# Fitting a nanobody to Enterocin A Immunity

A histidine, whose ring can both pack against side chains and form hydrogen bonds, stands out on a helical face of the target, Enterocin A Immunity from Enterococcaceae. The site also offers nonpolar isoleucines and charged aspartates and lysines. The binder is a 116-residue nanobody.

Target sequence: MKDIKILKTQYQILLDNLIHYGDKSNIPQIQTIKYILNLLDSNPDMTQIKTMNESLYPPRGGLGEFYVWDDDYDKRIDLNEPIDKAKSITWEILMKD

Starting nanobody: EVQLVESGGGLVQAGGSLRLSCAASGSISEILAMGWYRQAPGKQRVVVASITIGGAPTYSNSVKGRFTISRDNAKNTVYLQMNSLKPEDTAVYYCWLKDEYFDDYWGQGTQVTVSS

In silico complex, binder last:
Amino acid sequence: MKDIKILKTQYQILLDNLIHYGDKSNIPQIQTIKYILNLLDSNPDMTQIKTMNESLYPPRGGLGEFYVWDDDYDKRIDLNEPIDKAKSITWEILMKD
Amino acid sequence: EVQLVESGGGLVQAGGSLRLSCAASGSISEILAMGWYRQAPGKQRVVVASITIGGAPTYSNSVKGRFTISRDNAKNTVYLQMNSLKPEDTAVYYCWLKDEYFDDYWGQGTQVTVSS
């Protein structure tokens, strides 16, 4: 219950940032996250969600290389902190089981 | 084919308010985001505010705290409530839409003029 609520919040953060700051190469991650959010709202299968989460981090591209650049150092930190936390929190929850 | 129809622009005194609206119609697949850009005379078109399909807003620093973006998903309509207007907000405001293929669509623009 609590983990599902946290996962929904963190995946929504990732989705919104990919939409705001990403490009066409991020469409696969956007589609996968939308599907994960739908599963979390209906009948969550944590094994399926873990597998889908892993697919967000291909060897090249994907969330592993997603970073928001800004010339202003403080603004750059502020933009990327929630993204980095969302990546970490989702991974921690899905790997503990 | 996507059509964006803006309304709500006009002339207003400094400190006043306006509400812009923009309705999207036509053959629209999935909308990822909608928003507003503006272009002042002699300047480049710049983002004012945007909102995602999940309802997450983003604002430029110059309008944060004064402008509010909102979206009616059922009507494919985006709104911009502009409060505490300043002369520097004078510009043509363009409705903008990003679809699921990351393609951008633009409205014809509506003039907002803020007198001192």

Every structure and outcome here comes from a computer prediction, and nothing is measured in a lab. Numbering runs sequentially along each chain and follows no antibody scheme.

At the start, the binder's CDR1 loop rests L32 on the target's I19, and its E30 forms a salt bridge with the target's K34. In CDR2, S50, T52, A56 and T58 gather around the target's H20, and T52 hydrogen bonds to the target's D16. In CDR3, F102 lies across the target's G22, D23, K24, I27 and I30, while K98 hydrogen bonds to the target's I19 backbone and D103 pairs with the target's K24. All mutations are in the binder.

## Round 1: I53V, Y101L and F102Y

Q: What happens when I53V and Y101L shrink two side chains while F102Y adds a hydroxyl?

A: The variant is a far poorer predicted binder than the start. Binder residues 53 and 101 originally only graze the target, whereas F102 packs broadly, making its new hydroxyl a plausible culprit. No reliable complex emerges to test that idea.

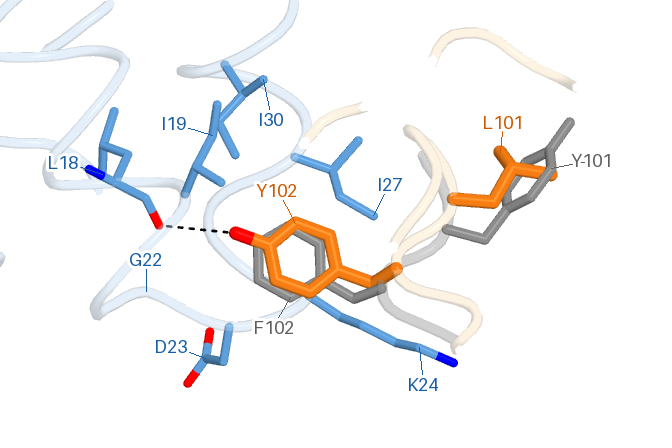
F102Y and Y101L, with old side chains in gray, new ones in orange and target residues, including K24, I27 and I30, in blue. Each close-up shows one of several predicted models, with close polar atoms joined by dashes; the discussion ignores those that don't recur across predictions.

## Round 2: L32Q, T52N and E100F

Q: How does the starting design respond to L32Q, T52N and E100F?

A: Together they are expected to hurt badly. Glutamine puts a polar group where leucine meets the target's I19, and asparagine may not reproduce threonine's hydrogen bond to the target's D16. The binder's E100 has little contact to lose. These are inferences, since the variant cannot be placed with confidence.

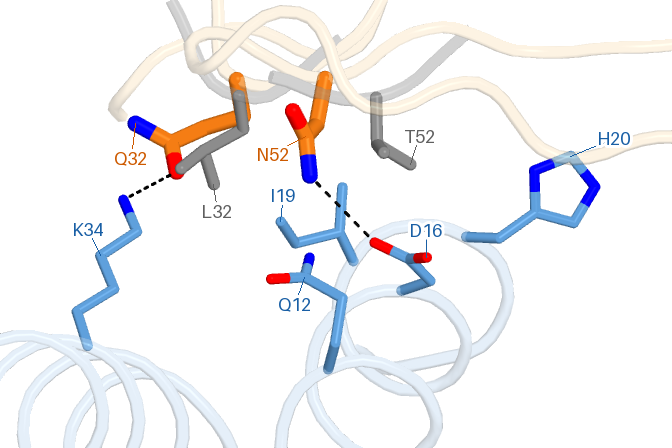
T52N and L32Q beside the target's D16, I19 and H20.

## Round 3: I53L, A56L and F102S

Q: What follows from I53L and A56L in CDR2, combined with F102S?

A: This variant falls far below the start in silico. Serine probably cannot replace the ring that covers the target's I27 and I30, and leucine may crowd the spot where alanine meets the target's D16 and H20. The binding arrangement is again too uncertain to check.

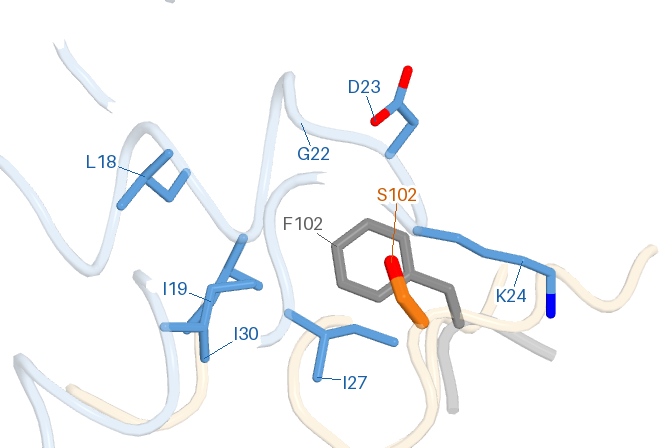
F102S with the target's G22, D23, K24, I27 and I30.

## Round 4: W96Q and F102V

Q: What comes of removing two aromatic side chains through W96Q and F102V?

A: The result is a better predicted binder and becomes the best design so far. Valine keeps a smaller nonpolar contact, on the target's D23 and I27. Elsewhere, the binder's L32 reaches the target's I30, and its I53 gains a backbone hydrogen bond to the target's Q12. The binder's K98 trades its hydrogen bond to the target's I19 for packing, and A56 leaves the target's D16. Position 96 has no lasting target contact with either residue, and neither mutation can be credited alone.

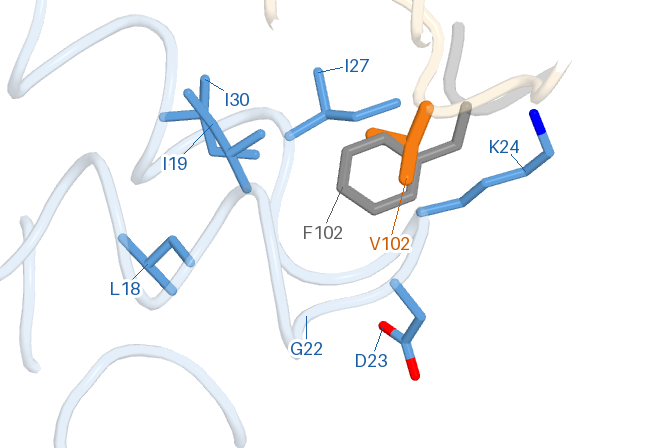
F102V near the target's D23, I27 and I30.

## Round 5: S50K, T58I and V102F

Q: How do S50K, T58I and the reversal V102F compare with the round 4 design?

A: They outperform it in silico, and all three are carried forward. Isoleucine packs against the target's H20, which threonine only brushes in the round 4 design, and the larger nonpolar surface may suit that ring. Position 50 stays at the fringe. Phenylalanine recovers its broad footprint, and the binder's A56 regains its contacts with the target's D16 and H20. The backbone hydrogen bonds to the target's Q12 and K24 are lost, as is the packing by the binder's K98.

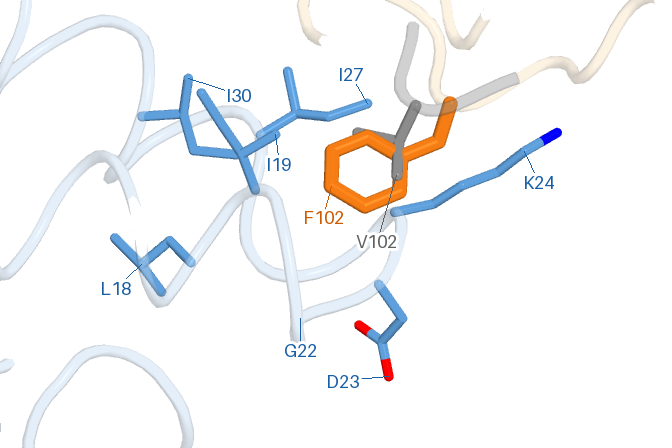
V102F alongside the target's G22, D23, K24, I27 and I30.

## Round 6: L32F, F102Y and D103E

Q: L32F, F102Y and D103E each enlarge a side chain. What is their joint effect?

A: Predicted binding is much poorer than for the best design so far. The binder's F32 adds contact with the target's I30, and Y102 hydrogen bonds to the target's backbone at L18 and I19, but E103 loses the salt bridge to the target's K24. That loss, or the cost of burying a hydroxyl, may outweigh the added contacts.

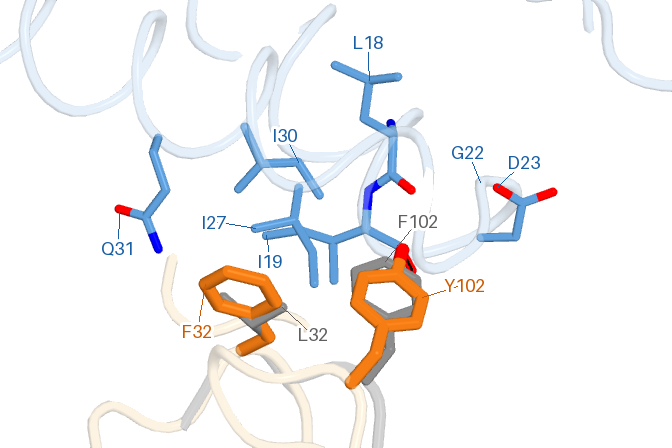
F102Y and L32F with the target's L18, I19, I27 and I30.

## Round 7: S29P, P57A and Y101S

Q: What do S29P, P57A and Y101S do from the margins of the interface?

A: They are expected to help, and they join the best design so far. Before and after, binder position 29 makes no stable contact, 57 skims the target's H20, and 101 skims the target's K24 and I27. The contacts do not explain the gain, though adding one proline and removing another could alter loop shape.

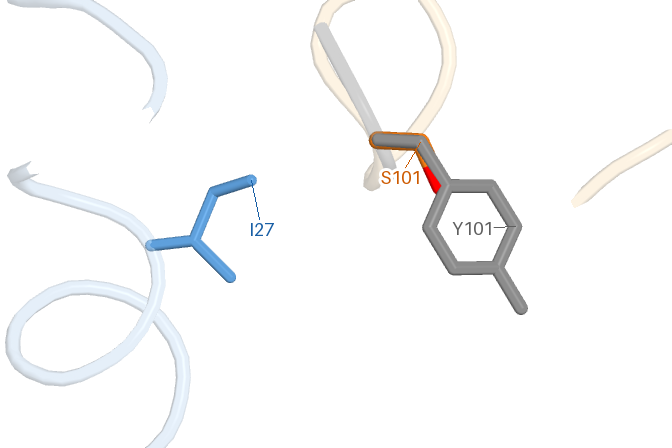
Y101S next to the target's I27.

## Round 8: A33L, I51G and I58Q

Q: How does the round 7 design fare with A33L, I51G and I58Q?

A: It becomes a far poorer predicted binder. L33 now presses on the target's I19 and H20, and Q58 stays on H20 while hydrogen bonding to the target's Y21. However, the binder's A56 loses its backbone hydrogen bond to that histidine. Glycine at 51 may loosen CDR2, or the bulkier L33 may displace it.

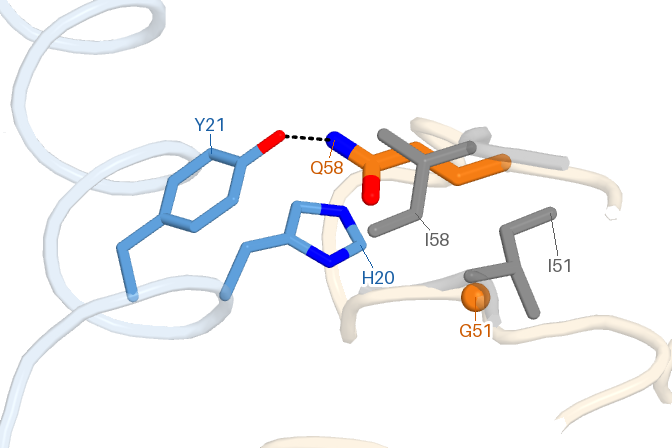
I58Q and I51G with the target's H20 and Y21.

## Round 9: T52F and I58L

Q: What is the effect of an aromatic ring from T52F, paired with I58L?

A: The pair underperforms the best design so far by a wide margin in silico. Both positions keep their packing partners, but phenylalanine cannot hydrogen bond to the target's D16. The binder's A56 also loses its hold on the target's D16 and H20, suggesting that the ring pushes the loop aside. New contacts from the binder's K50 and F102 evidently do not compensate.

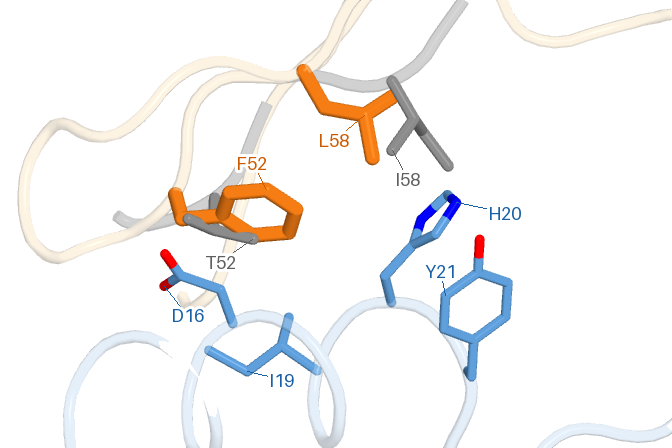
T52F and I58L near the target's D16, I19, H20 and Y21.

## Round 10: A56E, A57S and F102Y

Q: What happens with three more polar side chains, from A56E, A57S and F102Y?

A: They are expected to hurt severely. E56 keeps alanine's contacts but brings a negative charge close to the target's D16, where repulsion is likely. S57 remains peripheral. Y102 again hydrogen bonds to the target's L18 and I19 backbone, although its own effect cannot be separated out.

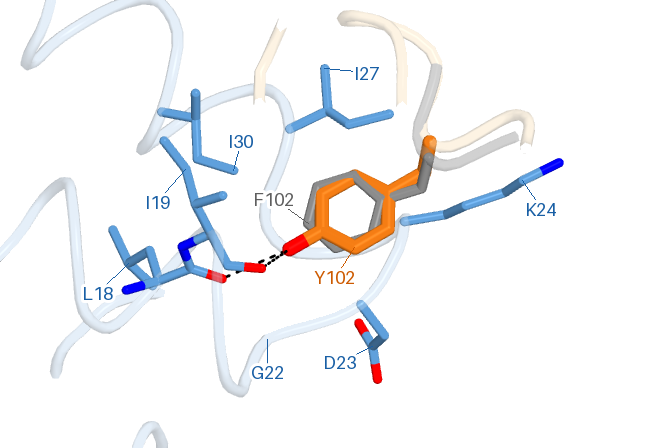
F102Y with the target's L18, I19, K24 and I27.

## Round 11: L32I, E100H and F102R

Q: Where do L32I, E100H and F102R leave the design?

A: It ends up far behind the best design so far in silico. In that design, the binder's E100 hydrogen bonds to the target's Q31 and forms a salt bridge with the target's K34, a pairing histidine cannot supply. Arginine at 102 would also put positive charge near the target's K24 and nonpolar I27. Both explanations are tentative, as no dependable complex is predicted.

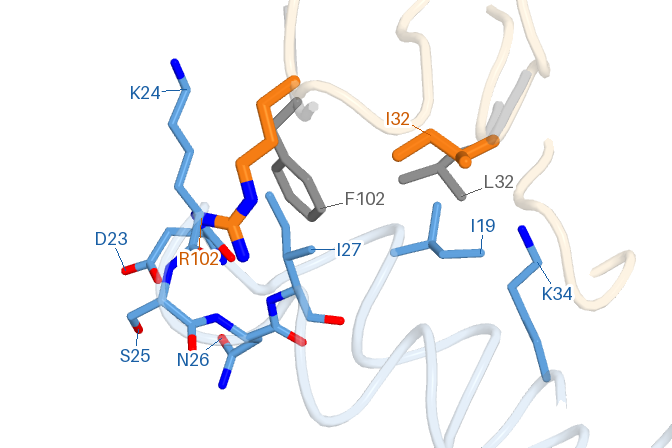
F102R and L32I, overlaid on the earlier design's pose, with the target's I19, D23, K24 and I27.

## Round 12: E30Y and L32S

Q: What results from changing CDR1 alone, with E30Y and L32S?

A: A much poorer predicted binder results. Tyrosine gives up the salt bridge to the target's K34 and finds no steady replacement, while serine hardly reaches the target's I19. The loop appears to lose both its charged and its nonpolar anchor.

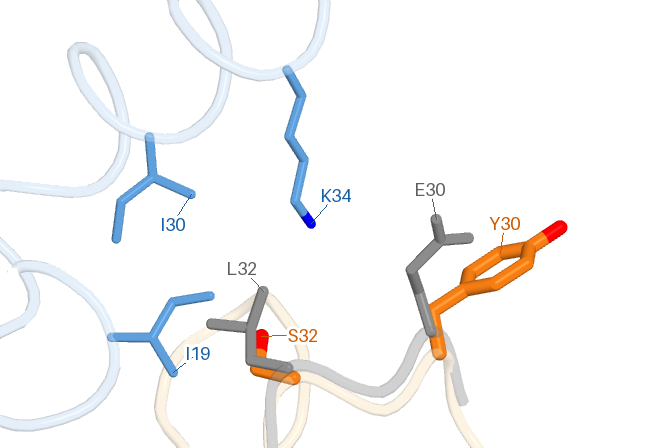
L32S and E30Y beside the target's I19, I30 and K34.

## Round 13: T52Y and I58T

Q: How do the hydroxyl-bearing side chains of T52Y and I58T perform?

A: They underperform heavily in silico. Tyrosine hydrogen bonds to the target's H20 instead of D16, and T58 makes no lasting contact. As in round 9, the binder's A56 loses its contacts with both of those target residues, which strengthens the inference that a ring is too bulky at 52.

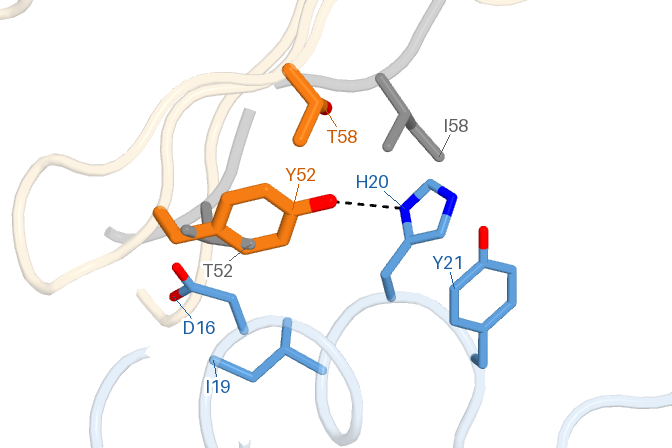
T52Y and I58T with the target's D16, I19, H20 and Y21.

## Round 14: L32R, I53L and D103E

Q: What is expected from L32R, I53L and D103E?

A: This set is expected to hurt greatly. Arginine places a charge where leucine meets the target's nonpolar I19, and glutamate may miss the salt bridge to the target's K24, as it does in round 6. The variant has no trustworthy modelled placement, so its contacts are unknown.

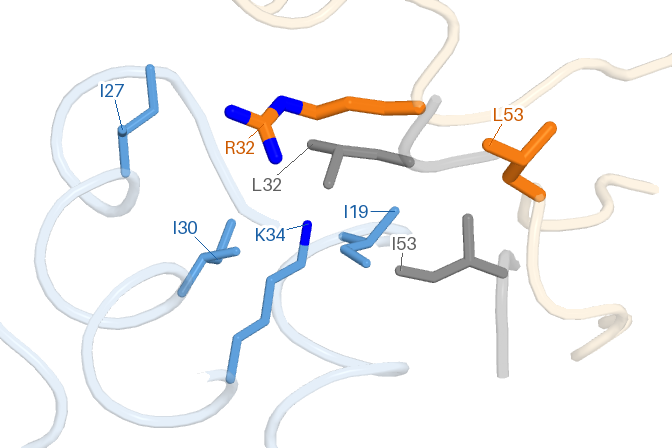
L32R and I53L near the target's I19, I27, I30 and K34.

## Round 15: I53L and G54A

Q: How do the neighboring mutations I53L and G54A affect the design?

A: Predicted binding stays about the same, and the mutations are not kept. Position 53 loses a faint touch on the target's I19, while alanine's methyl group settles against the target's Q12. This edge of CDR2 seems to tolerate modest changes.

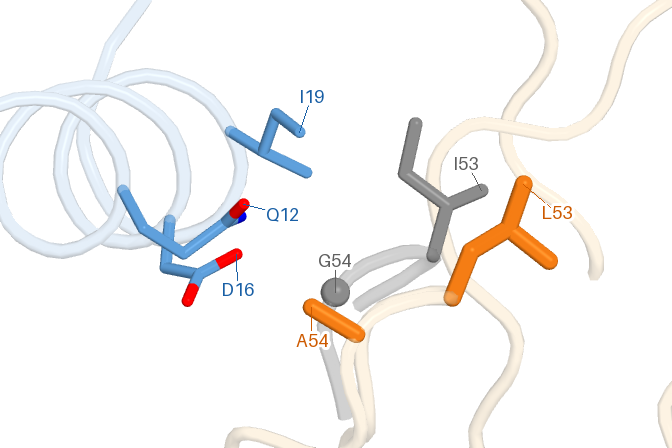
G54A and I53L with the target's Q12, D16 and I19.

## Round 16: A33L, I58V and Q96W

Q: What happens when A33L and I58V accompany the reversal Q96W?

A: The variant is a poorer predicted binder than the best design so far. L33 packs against the target's I19, V58 still meets the target's H20, and position 96 remains without stable contact, so the contacts offer no clear cause. An indirect benefit of glutamine at 96 would fit this round and round 4, but neither isolates it.

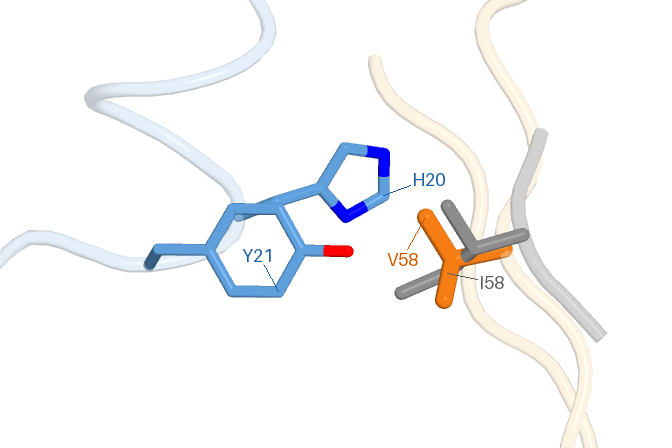
I58V beside the target's H20 and Y21.

## The resulting design

The overall best is the round 7 design, which carries S29P, S50K, P57A, T58I, W96Q and Y101S. It is a far better predicted binder than the start, and its interface is modelled with confidence.

Final sequence: EVQLVESGGGLVQAGGSLRLSCAASGSIPEILAMGWYRQAPGKQRVVVAKITIGGAAIYSNSVKGRFTISRDNAKNTVYLQMNSLKPEDTAVYYCQLKDESFDDYWGQGTQVTVSS

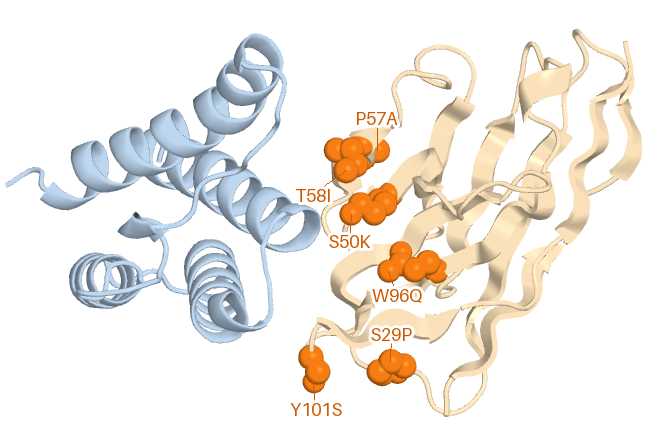
The whole final complex, with the target in pale blue, the binder in pale orange and the side chains that differ from the start as orange spheres.

## What this target wants from a binder

Because every round combines mutations, preferences at single positions are inferences. Around the target's D16, I19 and H20, the predictions favor a compact CDR2: a small hydrogen-bonding threonine at 52, a small uncharged alanine at 56 whose backbone reaches the histidine, and a nonpolar isoleucine at 58.

They also favor nonpolar packing, with the binder's L32 on the target's I19 and its F102 across the patch around the target's I27 and I30. Valine at 102 also appears in an improved design. Acidic binder residues complete the modelled interface, with E30 and E100 pairing with the target's K34, and D103 with the target's K24.

The predictions disfavor variants with aromatic rings at binder position 52, negative charge at 56, polar or charged side chains at 102, any tested replacement of L32, or changes that break those salt bridges. Extra hydrogen bonds alone are a poor guide, since several variants gain them and are still much poorer predicted binders.